The binder covered a surface of a Clostridia metal-binding protein-like protein where several helices, their neighboring loops and a strand came together. Methionines and other nonpolar side chains lay there alongside polar groups and the positive charges of lysine and arginine.

Target sequence: MFKEQLIEAFKEIGFDEYREIKATDIIFSQDVFNQCAKNTCGNFNKNHGCPPRAGSEDERKARVLKYKNAFILSKIASIKSRKEMTDSMELILNINNNLRKTFEDEDVCIMGSGPCSVCKNCMALEDKPCSFPVKTQYSMEGSGIDVVRMSMNQKMTYNAGRGKVGFFTLALYNDEIVRQHQHLV

Starting minibinder, 68 residues: PDLVVIDIDEDLRPVVAEYDEDEDGDLELVRVEVTEDPSITLDDVIDRFGDDYEVIRFNGRYFLIRKN

All structures and binding effects described here were calculated, and experiments would be needed to confirm them.

In the starting model, the binder's fourth and fifth strands and the loop between them supplied much of the interface. Binder F58 and F63 rested against target M89 and F167, while binder R57, N59, G60 and R61 made hydrogen bonds. Elsewhere, binder E21 and D43 formed salt bridges with target R82 and K38, respectively. Every mutation below was made in the binder.

The first mutant carried D26->T, in the third strand, and predicted binding was improved. Threonine, like aspartate, only grazed target K80. The new contacts arose elsewhere, between binder L12 and target R149 and between binder L42 and target Q35, so the local chemistry did not explain the gain. This mutant became the best design so far.

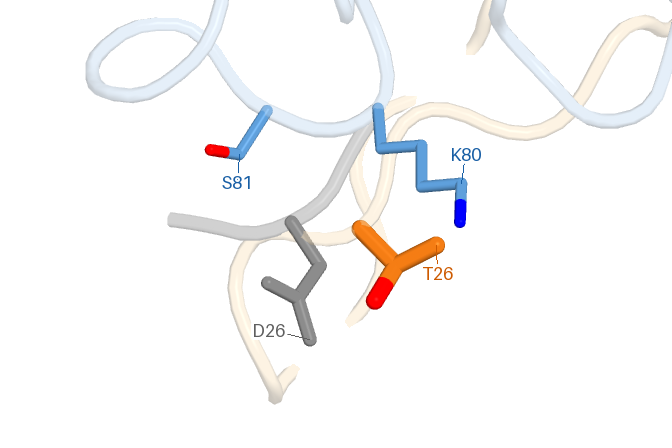
D26->T beside target K80 and S81, with the old side chain gray, the new one orange and target residues blue. The close-ups each come from a single predicted structure, whose polar contacts are dashed; the text counts only contacts that most of the models share.

V5->H in the first strand was then combined with T26->E, and the predicted effect was positive. Histidine settled against target I79, which the smaller valine had hardly reached, and binder F63 also gained contact with it. E26 only brushed target K80 and S81. Some interactions dropped away, including that of binder F63 with target F167. Better coverage of the isoleucine may have helped, as may a negative charge near the lysine, but the mutations were not tested separately. Both were kept.

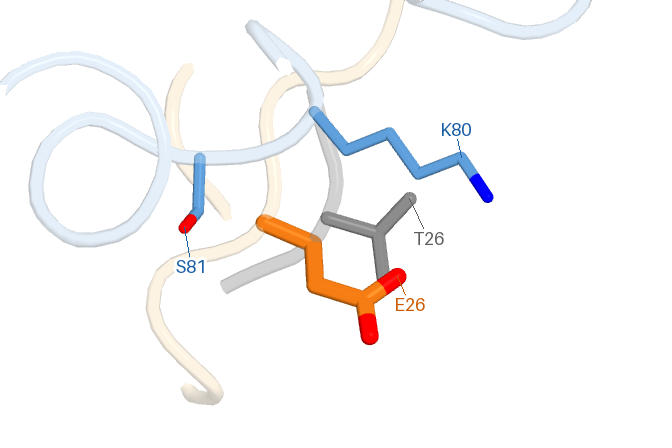
T26->E near target K80 and S81.

The first-strand pair D7->G and I8->F was favored by the calculation. Glycine gave up most of the aspartate's contact with target Y158. Phenylalanine retained the isoleucine's packing against target V148 and Y158 and its backbone hydrogen bond to Y158, and the backbone now bonded to target N159 too. A flexible glycine beside a larger side chain perhaps let the strand sit more comfortably. Both mutations joined H5 and E26 in the best design so far.

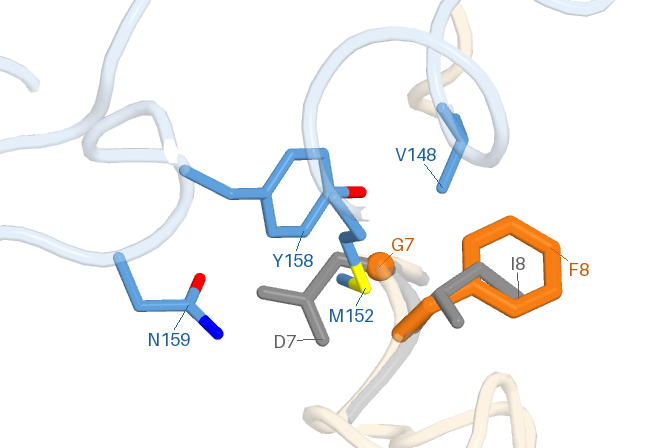
I8->F and D7->G with target V148, M152, Y158 and N159.

With R61->V in the fifth strand and N68->E at the chain's end, predicted binding was greatly reduced. Arginine had lain along target Y158 and V165 and hydrogen-bonded to the backbone of Y158. Short, nonpolar valine made no lasting contact, and binder F8 also lost its bond to that tyrosine. Position 68 stayed clear of the target in both designs, making valine the likelier cause. Neither mutation was kept.

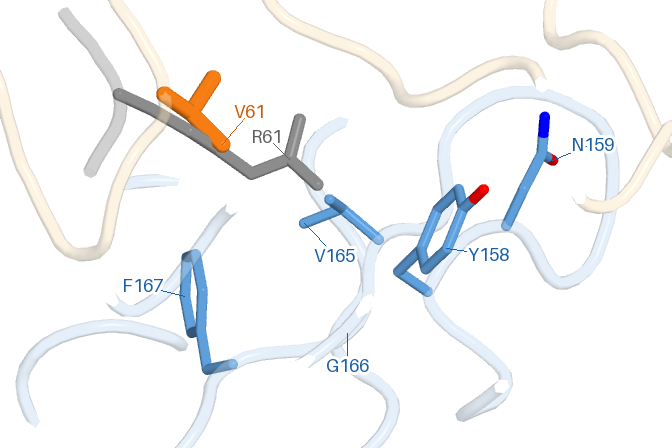
R61->V with target Y158, N159, V165, G166 and F167.

L42->Y in the helix and F58->T in the fourth strand were, together, strongly disfavored by the calculation. Tyrosine made closer contact with target Q35 than leucine had. Threonine, however, could not fill the space that the phenyl ring had occupied among target M89, I92, S113 and F167, and binder F63 lost touch with target M89 as well. Emptying this mostly hydrophobic site probably outweighed any gain at the helix, and the pair was dropped.

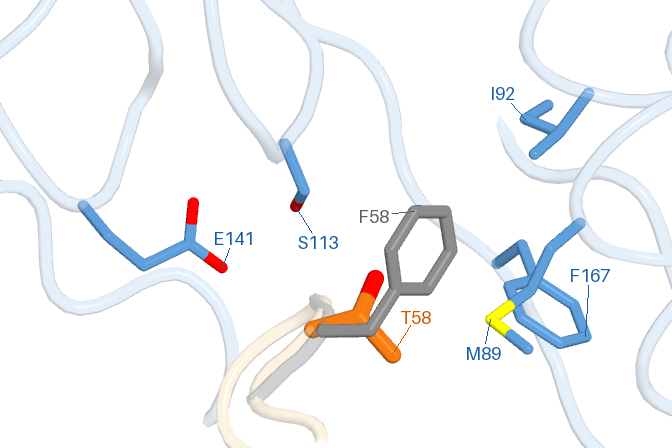
F58->T among target M89, I92, S113, E141 and F167.

R61->H on its own left predicted binding essentially unchanged. Histidine preserved the packing against target Y158 and V165, added target F167, and hydrogen-bonded to target Y158 and the backbone of G166. Nearby, binder G60 switched its backbone bond from target E141 to Y158. This suggested that arginine's full positive charge was dispensable if its replacement could both pack and hydrogen-bond. With no clear gain, the best design so far retained R61.

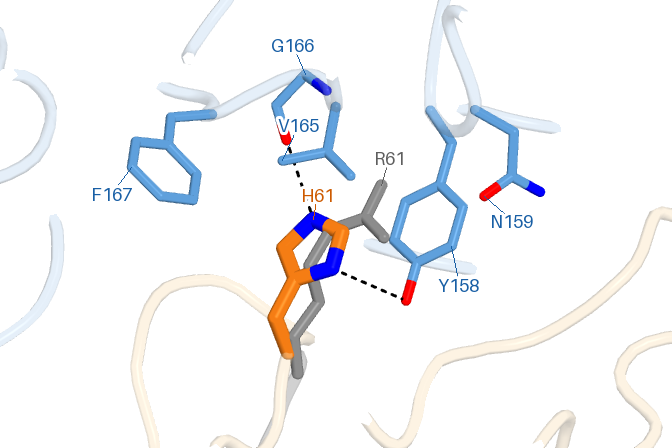
R61->H beside target Y158, V165, G166 and F167.

The next mutant paired R57->G in the fourth strand with R66->E in the fifth, and its predicted effect was strongly negative. R57 had reached the backbone of target V32 with a hydrogen bond while lying against target Q35 and E141. Glycine, lacking a side chain, merely skimmed target T40 and C41, and it may also have loosened the strand. Position 66 lost only a faint contact with target R82, so the removal of R57 seemed the greater cost. The mutant was set aside.

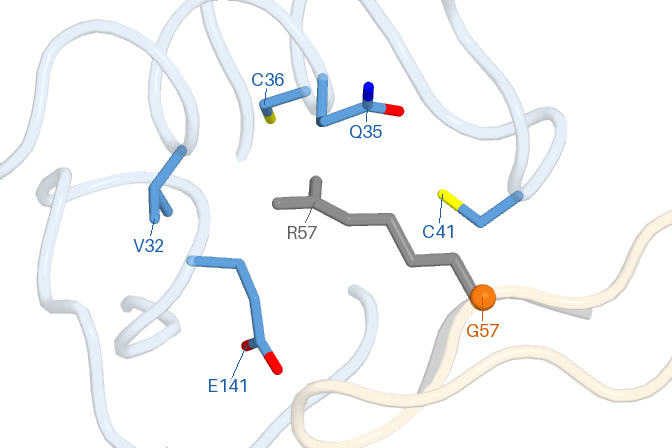
R57->G with target V32, Q35, C36, C41 and E141.

Introducing F8->E together with L12->I in the second strand sharply reduced predicted binding. Neither new residue held on to the target, whereas F8 had covered target V148 and Y158 and L12 had covered target R149 and M152. The binder shifted, losing the salt bridge from its E21 to target R82. A carboxylate is poorly suited to a nonpolar patch, and isoleucine branches closer to the backbone than leucine, so either change could have contributed. Both were discarded.

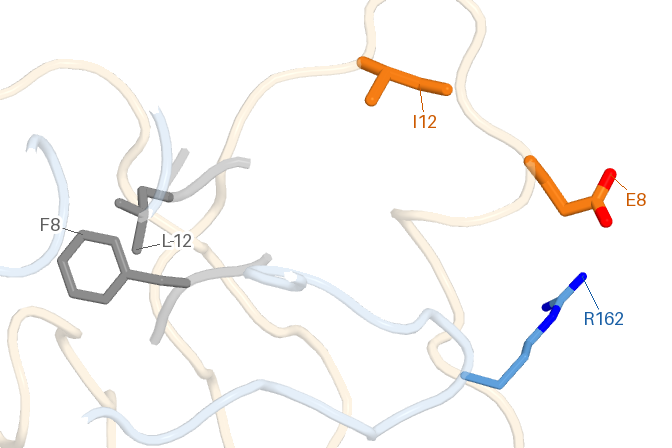
F8->E and L12->I with target R162, the earlier binder superimposed on the new pose.

D2->Q, early in the first strand, had a roughly neutral predicted effect. Both side chains made only glancing contact with target R82. The aspartate's charge evidently added little at this fringe of the interface, despite the nearby arginine, and D2 stayed.

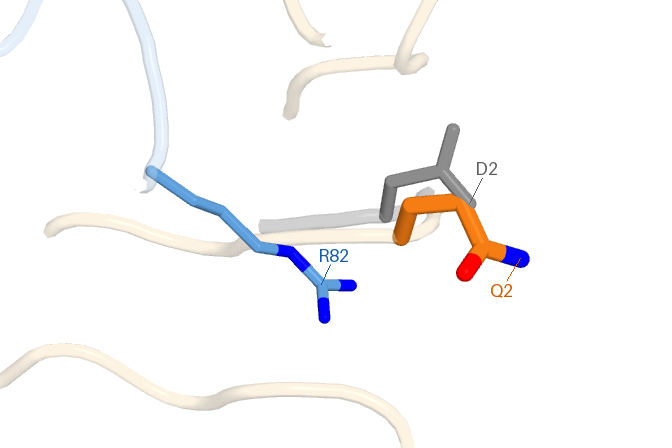
D2->Q near target R82.

N59->K, in the loop between the fourth and fifth strands, was heavily disfavored by the calculation. Asparagine had hydrogen-bonded to target S113 and the backbone of target F168. Lysine lost the side-chain bond to target S113 but kept the other interactions, adding contact with target I92 and a bond to target T169. The contacts alone therefore did not account for so large a drop. One possibility was the cost of taking a charged group away from water in a site that suited a small, neutral amide. N59 was retained.

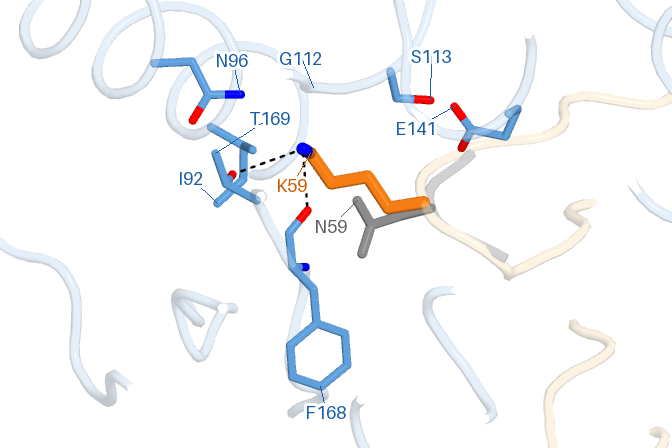
N59->K among target I92, S113, E141, F168 and T169.

For L12->E combined with R61->M, the predicted effect was negative and large. Glutamate formed a salt bridge with target R149 and still touched target M152. Methionine preserved the packing against target Y158 and V165 but could not replace arginine's hydrogen bond. A need for that kind of bond would fit the valine and histidine results, although placing a charge where leucine had packed might also have been costly. The new salt bridge did not rescue the mutant, which was dropped.

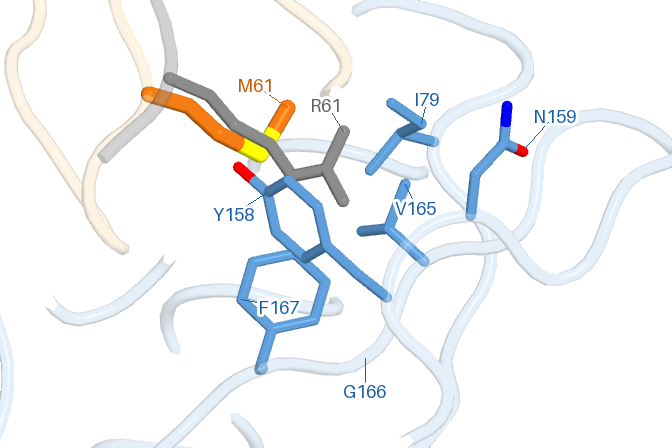
R61->M with target I79, Y158, V165 and F167.

G60->M in the loop, made alongside R66->W, greatly reduced predicted binding. The calculation could not place this binder reliably, so its contacts could not be interpreted. G60 had bonded through its backbone to target E141, while R66 had scarcely met the target. Glycine fits tight spaces and unusual backbone angles, so methionine plausibly disrupted the loop, though an effect of tryptophan could not be excluded. Neither was carried forward.

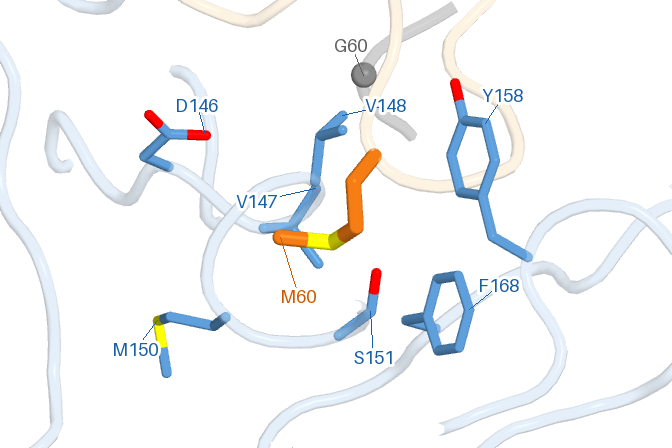
G60->M superimposed on the earlier design's pose, near target V147, V148, S151, Y158 and F168.

The single mutation F63->V, in the fifth strand, had a strongly negative predicted effect. The ring had spanned target I79, M85, M89 and F167, of which valine reached only M85. Binder F58 also lost contact with target M89, and binder R57 lost its bond to target V32. Being hydrophobic was apparently not enough without the size to bridge this patch, and F63 remained.

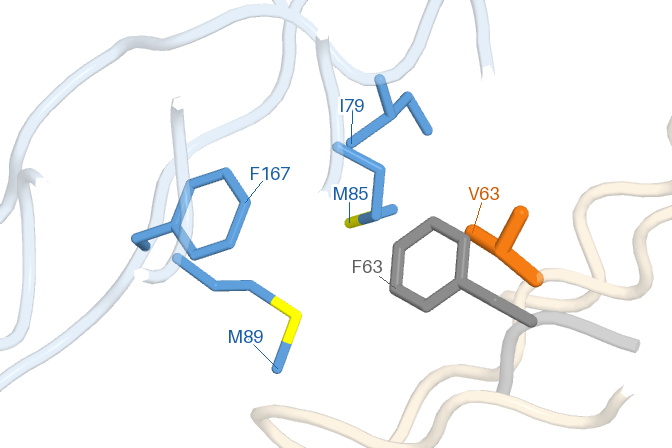
F63->V facing target I79, M85, M89 and F167.

When I56->A in the fourth strand accompanied F63->M, predicted binding was much reduced. Alanine gave up the isoleucine's contact with target M89, and methionine at 63, though longer than valine, likewise held only target M85. This was consistent with a preference for a broad, rigid ring, but the shortened side chain at 56 may have shared the blame. The pair was rejected.

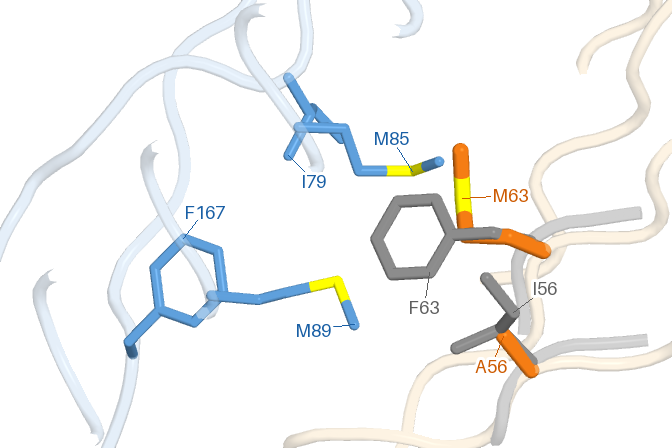
F63->M and I56->A with target I79, M85, M89 and F167.

F8->Y plus the helix mutation I46->M left predicted binding about the same. Tyrosine reproduced the phenylalanine's packing against target V148 and Y158 and its backbone bonds, so the extra hydroxyl seemed easily accommodated. Methionine, like isoleucine, only grazed target T40. The best design so far was not replaced.

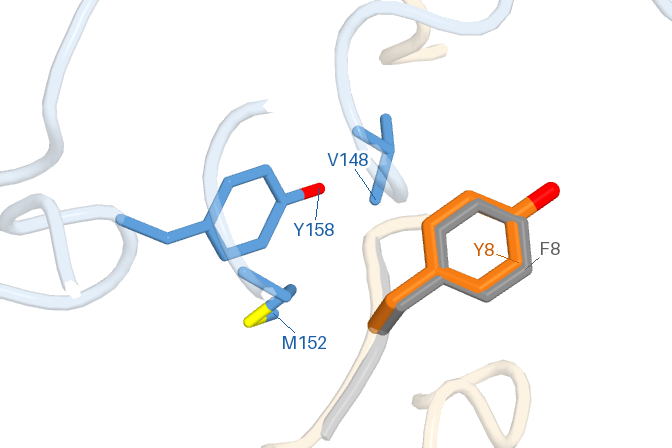
F8->Y beside target V148, M152 and Y158.

F8->R, with T35->P in a loop, was neither clearly favored nor disfavored by the calculation. Arginine still lay against target V148 and Y158, although it brought a like charge near target R149 and the backbone bond to target N159 was lost. Its long hydrocarbon stem and flat tip may have stood in for the ring in a way that glutamate could not. Position 35 made no stable contact before or after. Neither mutation was adopted.

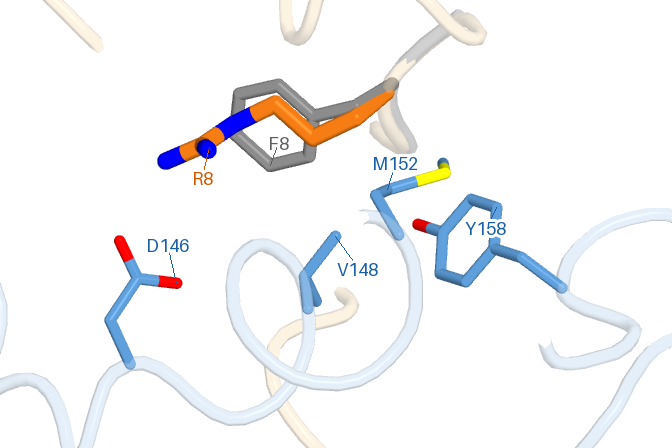
F8->R with target D146, V148, M152 and Y158.

The best design overall was the third mutant, which differed from the start by V5->H, D7->G, I8->F and D26->E. Its predicted binding was greatly improved over the starting design, and its interface was modelled with confidence.

Final sequence: PDLVHIGFDEDLRPVVAEYDEDEDGELELVRVEVTEDPSITLDDVIDRFGDDYEVIRFNGRYFLIRKN

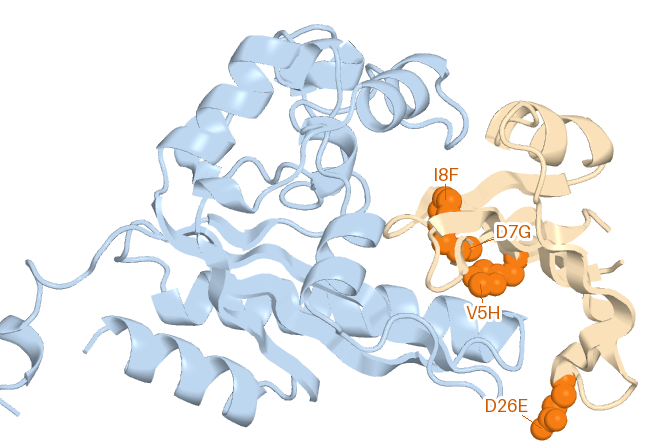
The whole final complex, with the target pale blue, the binder pale orange and the side chains that differ from the start as orange spheres.

Taken together, the predictions favored a binder anchored by positions 57 to 63. They preferred aromatic rings at 58 and 63 over the hydrophobic surface around target M89 and F167, a long hydrogen-bond donor at 57, a small neutral amide at 59 and glycine at 60. Position 61 was best served by a side chain able to pack and hydrogen-bond, such as arginine or histidine. The evidence was most direct at 59, 61 and 63, where mutations were made singly.

Around that core, the predictions favored histidine at 5 against target I79, glycine at 7, and nonpolar contacts from binder L12 and I56. Position 8 accepted phenylalanine, tyrosine or arginine against target V148 and Y158. The changes to avoid, by these calculations, were shrinking the core side chains, adding bulk or charge to the loop at 59 and 60, and probably placing acids at 8 or 12, even where a salt bridge could form.